The target was the bacterial Transcription regulator PadR N-terminal domain-containing protein, with this sequence: MTTGQIAREIHLAFWKVHILHHAEERPIYGQWLLEELRRHGFHVSPGTLYPLLARMSADGWLRAASRSKAPASPKARREFVLTARGARALTELRQQVDELHREVVREAKTKR

The starting binder was an antibody Fv, with these heavy-chain and light-chain sequences: VH: QITLKESGPTLVKPTQTLTLTCTFSGFSLSTKGVGISWIRQPPGKALEWLASILVFDQKGYNPSLKSRLTVTKDTSKNQVVLTMTNMDPVDTATYYCARVYLGRLDYWGQGTLVTVSS VL: DIQMTQSPSSLSTSVGDRVTITCRASQDIDNDLAWYQQKPGKAPKLLIYDASKLQSGVASRFSGSGSGTDFTFTISSLQPEDVATYFCQQMYTDEYTFGQGTKLEIK

Here is the predicted structure of the unmutated complex.
Amino acid sequence: MTTGQIAREIHLAFWKVHILHHAEERPIYGQWLLEELRRHGFHVSPGTLYPLLARMSADGWLRAASRSKAPASPKARREFVLTARGARALTELRQQVDELHREVVREAKTKR
Amino acid sequence: QITLKESGPTLVKPTQTLTLTCTFSGFSLSTKGVGISWIRQPPGKALEWLASILVFDQKGYNPSLKSRLTVTKDTSKNQVVLTMTNMDPVDTATYYCARVYLGRLDYWGQGTLVTVSS
Amino acid sequence: DIQMTQSPSSLSTSVGDRVTITCRASQDIDNDLAWYQQKPGKAPKLLIYDASKLQSGVASRFSGSGSGTDFTFTISSLQPEDVATYFCQQMYTDEYTFGQGTKLEIK
Repeated sequence: MTTGQIAREIHLAFWKVHILHHAEERPIYGQWLLEELRRHGFHVSPGTLYPLLARMSADGWLRAASRSKAPASPKARREFVLTARGARALTELRQQVDELHREVVREAKTKR
Repeated sequence: QITLKESGPTLVKPTQTLTLTCTFSGFSLSTKGVGISWIRQPPGKALEWLASILVFDQKGYNPSLKSRLTVTKDTSKNQVVLTMTNMDPVDTATYYCARVYLGRLDYWGQGTLVTVSS
Repeated sequence: DIQMTQSPSSLSTSVGDRVTITCRASQDIDNDLAWYQQKPGKAPKLLIYDASKLQSGVASRFSGSGSGTDFTFTISSLQPEDVATYFCQQMYTDEYTFGQGTKLEIK
């Protein structure tokens, strides 16, 4: 495994937490997330991001948004919202991310 | 102190539209993960979830009733409104609003009995 | 649609007895289950969430266990004020479904 391959695996995991975080604030969709992740310096392809969203929905962390006032469109835009199960997972994951940051980033400085 | 109270008509004729208002206090729908759910219970029968509304106007509806239900909120008044169209005698039930937090229905209103008959 | 099946449908027992009620889900719901108490003429009250976690202010004689499809609710020592109907609810999806209830009475 190259350094590039391990970085990609770690970034995919961070994207899942980032996706849950944004889904807590609003309905999300692929194009918006693509732009958001790129703003933070991630190199993200649509071919990677959309299958990830679909899998997260299939696993019950997200669900398709209900629509009553969607704009006219030839095909349905796939928006996702955070499920209650996803929200419970996000609560736990935030604690784990905070713990990891404390240990990995501050390890040498906090041991004194 | 968290409270919820349902208000609206107690007698409705078949085919009419039911409008119920949930007035709540002691919490805000601006809090992430917090919402209001509507649940009904026909006399002597099981609870049936109808609809939920959360922060940022996230909504969910019971699939078997979705075409008849609309849920809206007015956060400035601490109110949530349920509308159910085309009422029928089988819809006679006690209607509850409850606070939902992370899937838990942790605080309930007292409920209001709605009778549908001519 | 996740179906929740409770048993027994009714139970009559004595003060001080251990009470056990079961709930079965039609699919794996992990530990995403809640238990409610409903006294006659009143709204339900949340007792247990996440299958085994006690809601704040709920007496310690109430407990829950299980995961996957099979769940158990227990009253360790029945008190007179525990006369009620008890319901389980899946919270695995946002389309909540409830068990049919178990009516608990004292002999």

The site took in helical, strand and loop residues of the target. One part ran from Ala23 through the acidic Glu24 and Glu25 to Arg26 and Pro27. Another comprised the strand residues Arg63, Val81 and Leu82, with Ala65, Ser66 and Thr83 in adjoining loops. A helix bearing Ala84, Arg85, Ala87 and Arg88 completed it. All structures and binding outcomes described here were computed rather than measured. Residues are numbered sequentially along each chain, without an antibody numbering scheme. Each candidate was built from the best design so far, called the reference, and compared with it.

The first candidate carried heavy-chain K32T, in CDR-H1. The starting Fv could not be placed reliably on the target, so Lys32 had no assignable partners. The substitution was a predicted loss for binding. The variant's placement was also uncertain, leaving no contacts to explain the result.

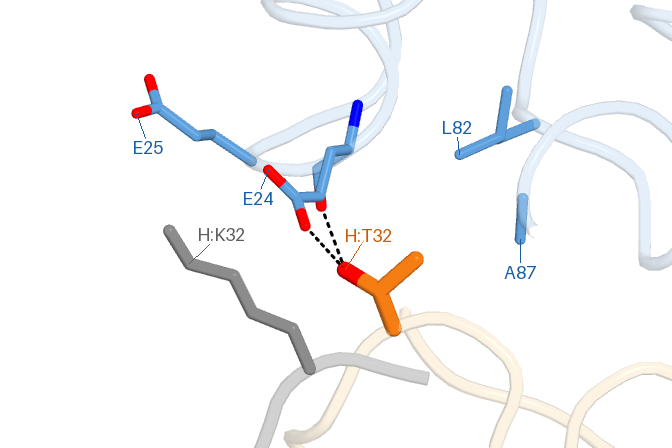
Heavy-chain K32T is shown near target Glu24, Glu25, Leu82 and Ala87, with the old side chain in gray, the new one in orange and the target's residues in blue. Only one of the repeated predictions is pictured each time, with dashes for its possible hydrogen bonds; the text goes by what most predictions agree on, which may be fewer bonds.

Heavy-chain K32N replaced the same lysine with a small amide. With this substitution, the modelled complex appeared less stable than the reference. Again no dependable binding mode emerged. Both threonine and asparagine removed a positive charge and shortened the side chain, so either property may have mattered. The starting design remained the reference.

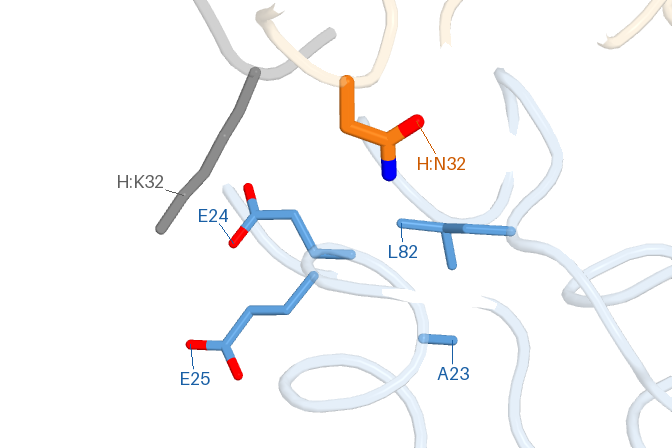
Heavy-chain K32N is shown with target Ala23, Glu24, Glu25 and Leu82.

Heavy-chain G60L added a side chain in CDR-H2, at a glycine whose contacts were likewise undefined. This variant was predicted to bind far more tightly than the reference and took its place. The Fv now adopted a credible position, with Leu60 resting against target Arg63. An arginine offers a nonpolar stem as well as a charged tip, and leucine probably supplied a packing surface that glycine lacked.

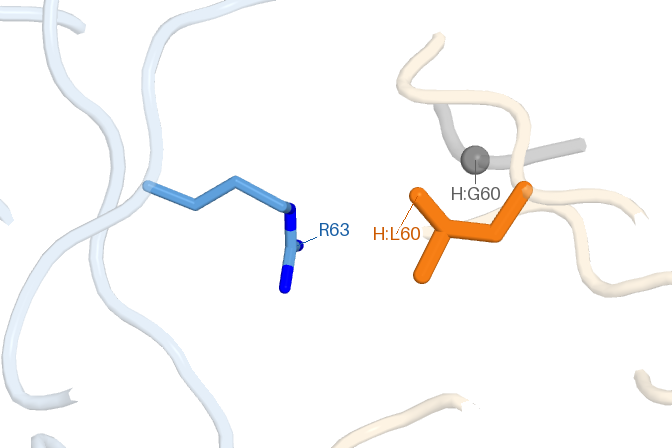
Heavy-chain G60L is shown with target Arg63.

Light-chain D94W, in CDR-L3, replaced an aspartate that formed a salt bridge with target Arg63 and a hydrogen bond to the backbone of target Ala84. The substitution strongly disfavored predicted binding, and the Fv could no longer be positioned with confidence. A bulky, neutral indole presumably could not stand in for a small carboxylate that linked separate parts of the site.

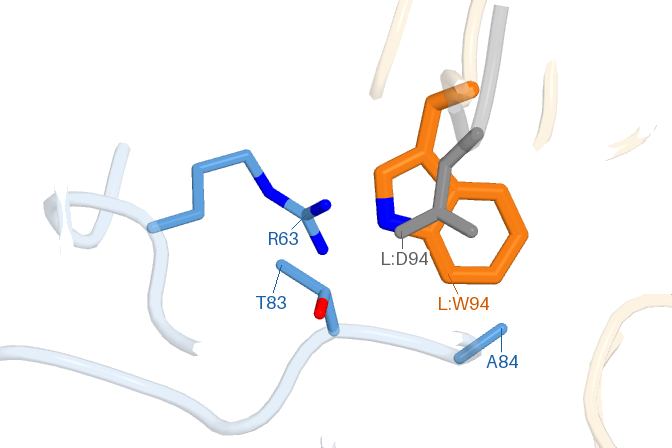
Light-chain D94W, superimposed on the reference pose, is shown with target Arg63, Thr83 and Ala84.

Heavy-chain Q58E altered a CDR-H2 glutamine that lay against target Val81. The variant was expected to bind better and was kept as the reference. Glu58 retained that contact, reached target Ala65 and Ser66, and hydrogen-bonded to both the backbone and the side chain of the serine. Light-chain Asp94 also came against target Thr83. Glutamate is nearly the size of glutamine but a stronger hydrogen-bond acceptor, which probably suited this target loop.

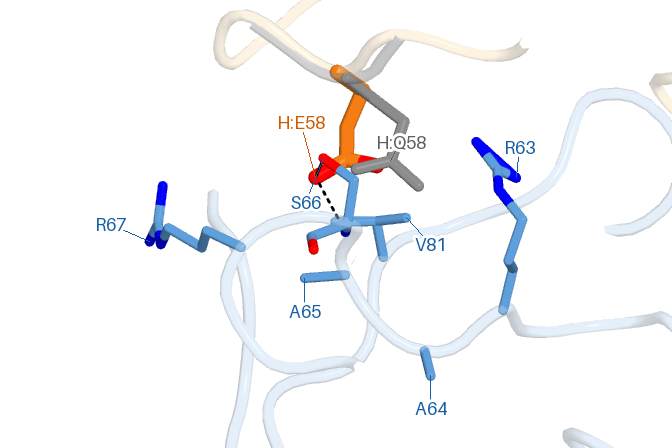
Heavy-chain Q58E is shown with target Arg63, Ala65, Ser66, Arg67 and Val81.

Heavy-chain G33N/V55Q changed a residue in CDR-H1 and another in CDR-H2, neither in steady contact with the target. The pair was a computed gain for binding and was carried forward. Asn33 hydrogen-bonded to target Glu24, which Gln55 only grazed. Meanwhile, packing was lost between heavy-chain Glu58 and target Ser66, and between light-chain Asp94 and target Thr83. An amide donor facing a carboxylate offered a plausible explanation, but neither substitution was tried alone, so the gain belonged to the pair.

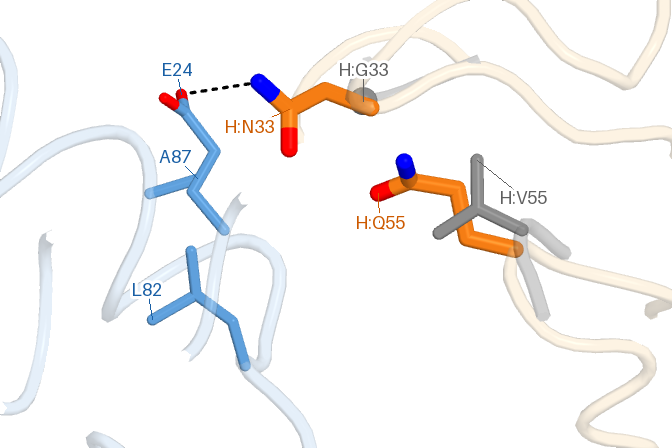
Heavy-chain G33N/V55Q is shown with target Glu24, Leu82 and Ala87.

Heavy-chain N33D/F56V replaced the asparagine bonded to target Glu24 and a CDR-H2 phenylalanine that lay across target Glu25, Arg26 and Pro27. The resulting complex was predicted to be less stable than the reference. Asp33 touched Glu24, bringing like charges together, while Val56 reached only Arg26 and Pro27. Light-chain Asp94 regained its contact with target Thr83. Repulsion, the smaller packing surface or both could have accounted for the decline.

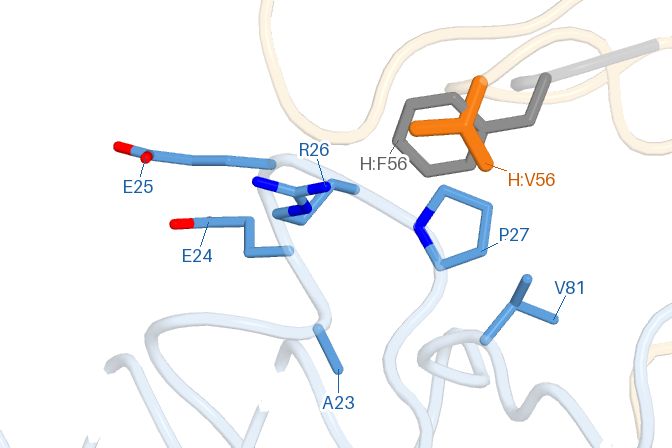
Heavy-chain F56V is shown with target Glu24, Glu25, Arg26, Pro27 and Val81.

Light-chain M91W enlarged a CDR-L3 methionine that leaned on target Arg88 and hydrogen-bonded to it through its own backbone. In the calculation, this variant bound far less tightly than the reference. Trp91 touched target Ala84, Arg85 and Arg88, but the backbone bond was gone. Heavy-chain Leu102 also lost its hold on Arg88, and light-chain Tyr92 its hydrogen bond to Arg85. New links from light-chain Asn31 to Arg88 and from heavy-chain Glu58 to target Arg63 did not compensate. The large ring seemed to have won its contacts by disrupting those of its neighbors.

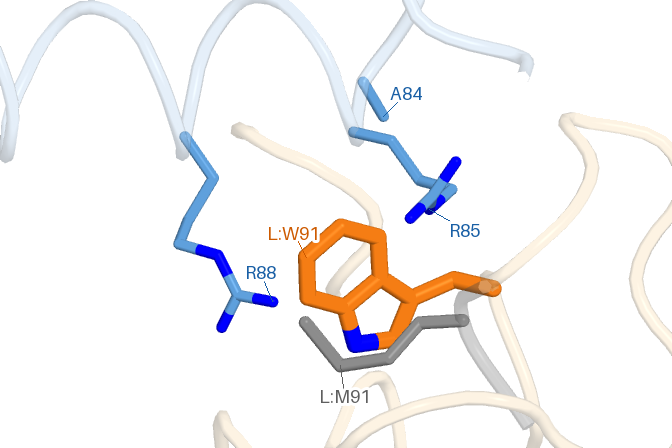
Light-chain M91W is shown with target Ala84, Arg85 and Arg88.

Light-chain D50S removed a CDR-L2 carboxylate that only brushed target Arg88. Its influence on predicted binding was neutral, and the reference was retained. Ser50 made similarly marginal contact. An acidic residue apparently contributed little merely by being near an arginine without forming a salt bridge.

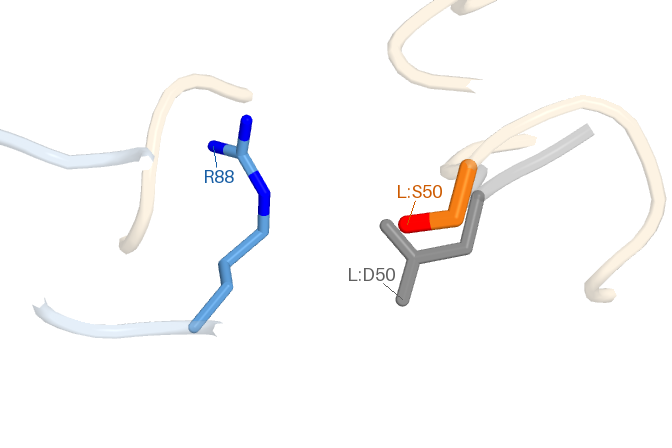
Light-chain D50S is shown with target Arg88.

Heavy-chain F56R/light-chain D32G exchanged the phenylalanine covering target Glu25 through Pro27 and a CDR-L1 aspartate salt-bridged to target Arg85 and Arg88. The candidate was expected to bind worse and was dropped. Arg56 hydrogen-bonded to the backbone of target Glu24 and Glu25, while Gly32 made no lasting contact. Heavy-chain Lys32 gained a salt bridge with target Glu24, and heavy-chain Glu58 left target Ala65, Ser66 and Val81 to pair with Arg63. The new polar contacts probably failed to repay the lost packing and salt bridges, though the cost could not be divided between the substitutions.

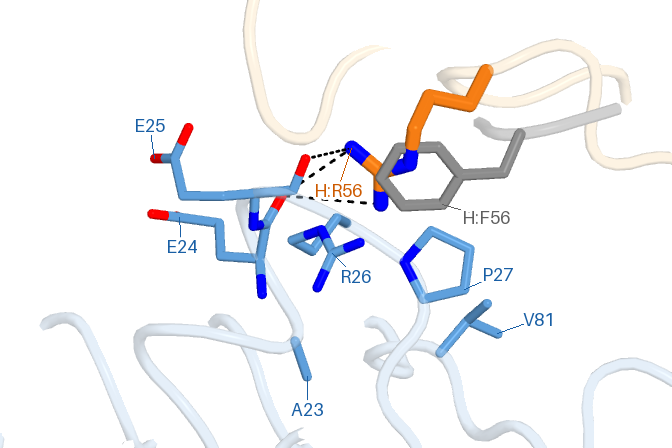
Heavy-chain F56R is shown with target Glu24, Glu25, Arg26, Pro27 and Val81.

Heavy-chain K32H/light-chain Y92E replaced a lysine that touched target Glu24 and formed a salt bridge with Glu25, along with a CDR-L3 tyrosine that packed against and hydrogen-bonded to target Arg85. Together they were a predicted loss for binding. His32 touched and hydrogen-bonded to Glu24 but had no bridge to Glu25. Glu92 stayed against Arg85 and formed a salt bridge with it, and heavy-chain Asn33 gained contact with target Ala87. The lysine's charge or the tyrosine's ring may have been worth more than these additions.

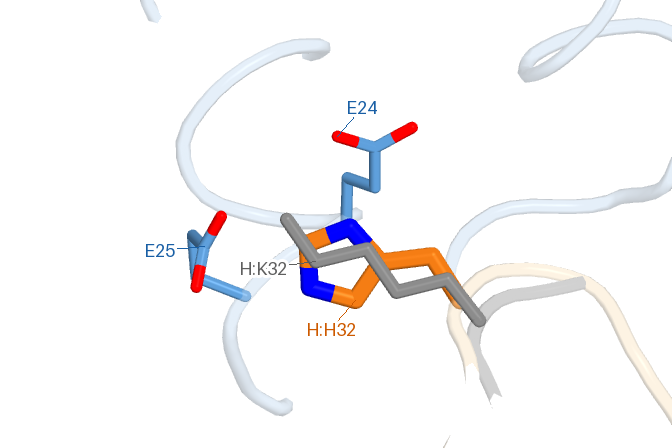
Heavy-chain K32H is shown with target Glu24 and Glu25.

Light-chain D94H returned to the aspartate linking target Arg63 and the Ala84 backbone. With histidine there, the computed complex appeared less stable than the reference. His94 lay against Arg63 and hydrogen-bonded to it, without the salt bridge or the bond to Ala84. Heavy-chain Glu58 again left target Ala65, Ser66 and Val81 for Arg63, while heavy-chain Tyr61 and Lys66 picked up target Lys69. Taken with the tryptophan result, this suggested that light-chain position 94 favored a compact, negatively charged side chain.

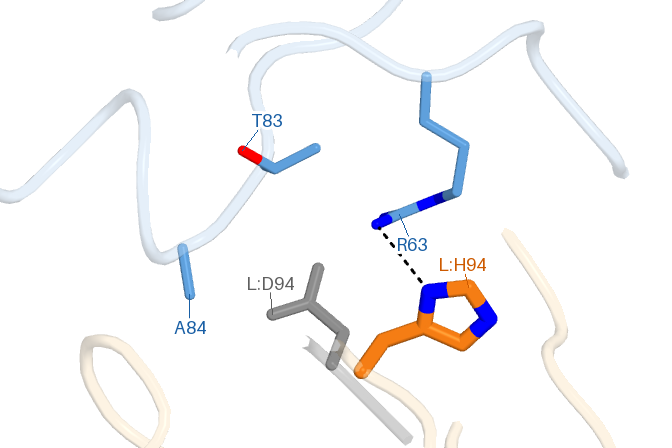
Light-chain D94H is shown with target Arg63, Thr83 and Ala84.

Heavy-chain F56N/L102P changed the phenylalanine over target Glu25 through Pro27 and a CDR-H3 leucine that sat against target Ala87 and Arg88, its backbone hydrogen-bonded to the arginine. The variant was predicted to bind far less tightly than the reference, and no trustworthy arrangement of the complex was obtained. Proline may have distorted CDR-H3 while asparagine gave up aromatic packing, but there were no contacts to test either idea against.

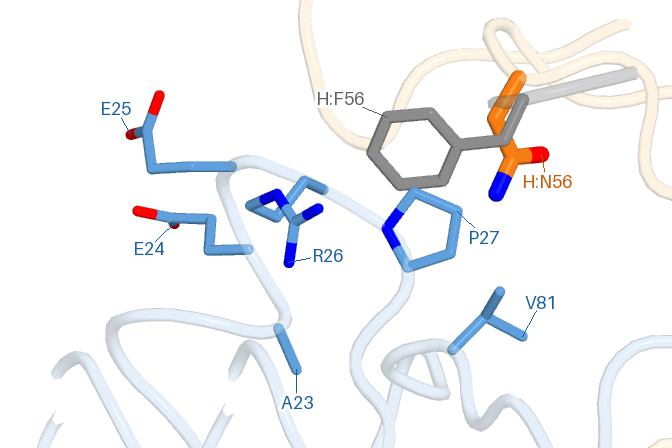
Heavy-chain F56N, superimposed on the reference pose, is shown with target Glu24, Glu25, Arg26, Pro27 and Val81.

Heavy-chain F56W put a larger ring in place of the same phenylalanine on target Glu25, Arg26 and Pro27. It neither favored nor disfavored modelled binding and was not adopted. Trp56 preserved those contacts and extended to target Val81. This surface seemed to accept either aromatic residue, with no evident reward for the extra area.

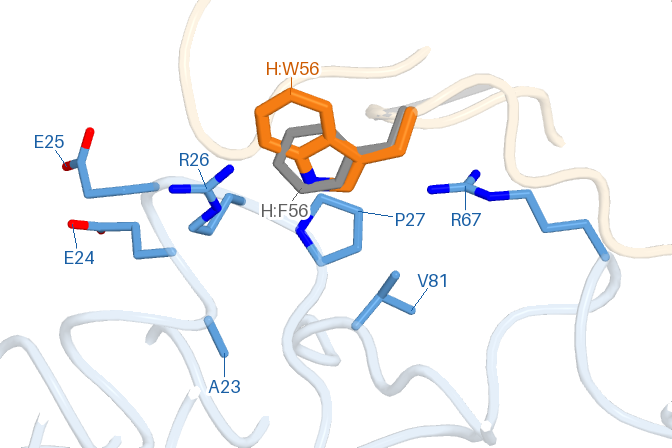
Heavy-chain F56W is shown with target Glu25, Arg26, Pro27, Arg67 and Val81.

Heavy-chain N33W/light-chain Y92E replaced the asparagine bonded to target Glu24 and the tyrosine engaged with target Arg85. This candidate was set aside, its predicted binding being worse. Trp33 kept a hydrogen bond to Glu24 and packed against it and target Ala87. Glu92 again paired with Arg85, and heavy-chain Lys32 gained a salt bridge with Glu24. Both candidates containing Y92E had declined, which cast suspicion on it, perhaps because light-chain Asp30 and Asp32 already offset the charge of Arg85. It was never tested alone, however.

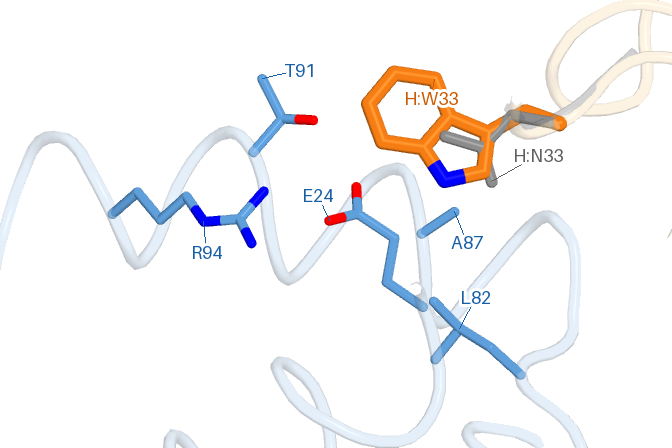
Heavy-chain N33W is shown with target Glu24, Leu82, Ala87, Thr91 and Arg94.

Heavy-chain L102K introduced a charge at the leucine that met target Ala87 and Arg88. The substitution was computed to be binding-neutral, so leucine stayed. Lys102 maintained the packing and the hydrogen bond from its backbone to Arg88, and added a hydrogen bond to target Thr91. Heavy-chain Lys32 also packed against target Glu25, and light-chain Asp32 against Arg88. Lysine's methylene chain probably served in place of leucine, while the added bond offered little advantage over bonding to water.

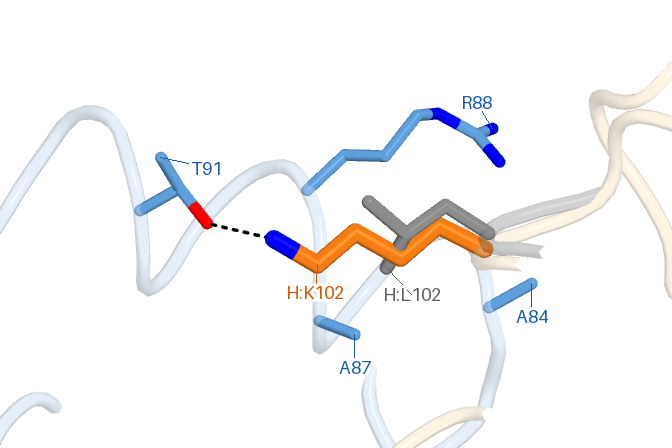
Heavy-chain L102K is shown with target Ala84, Ala87, Arg88 and Thr91.

The best design of the series carried heavy-chain G33N/V55Q/Q58E/G60L and an unchanged light chain. It ranked far above the start in predicted binding, and its interface was modelled with moderate confidence. Its sequences were: VH: QITLKESGPTLVKPTQTLTLTCTFSGFSLSTKNVGISWIRQPPGKALEWLASILQFDEKLYNPSLKSRLTVTKDTSKNQVVLTMTNMDPVDTATYYCARVYLGRLDYWGQGTLVTVSS VL: DIQMTQSPSSLSTSVGDRVTITCRASQDIDNDLAWYQQKPGKAPKLLIYDASKLQSGVASRFSGSGSGTDFTFTISSLQPEDVATYFCQQMYTDEYTFGQGTKLEIK

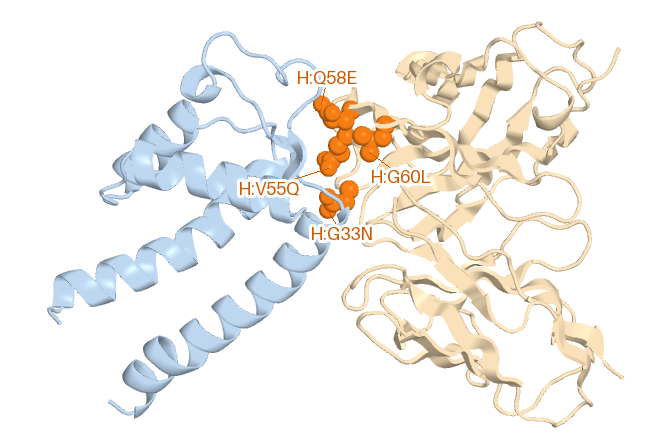
The whole final complex is shown with the target in pale blue, the binder in pale orange and the side chains that differ from the start as orange spheres.

Overall, the predictions favored a binder that met the target's arginines with both carboxylates and packing surfaces. Target Arg63 was held by heavy-chain Leu60 and light-chain Asp94, each supported by single substitutions. Target Arg85 was met by light-chain Asp30, Asp32 and Tyr92, and target Arg88 by light-chain Asp32 and Met91 and heavy-chain Leu102, for which lysine served about equally well. Heavy-chain position 58 favored glutamate, which accepted a hydrogen bond from the target's Ser66 backbone. Opposite target Glu24 through Pro27, the preferred heavy-chain residues were a positively charged lysine at 32, a neutral hydrogen-bond donor at 33 and an aromatic ring at 56, although much of that evidence came from paired substitutions.

The predictions argued against a bulky ring at light-chain 91 and against removing the charge at light-chain 94 or heavy-chain 32. Less directly, they disfavored an acid facing target Glu24, proline at heavy-chain 102, and the loss of light-chain Asp32 or of the rings at heavy-chain 56 and light-chain 92. Added contacts did not improve predicted binding when they came at the expense of the network around the target's arginines.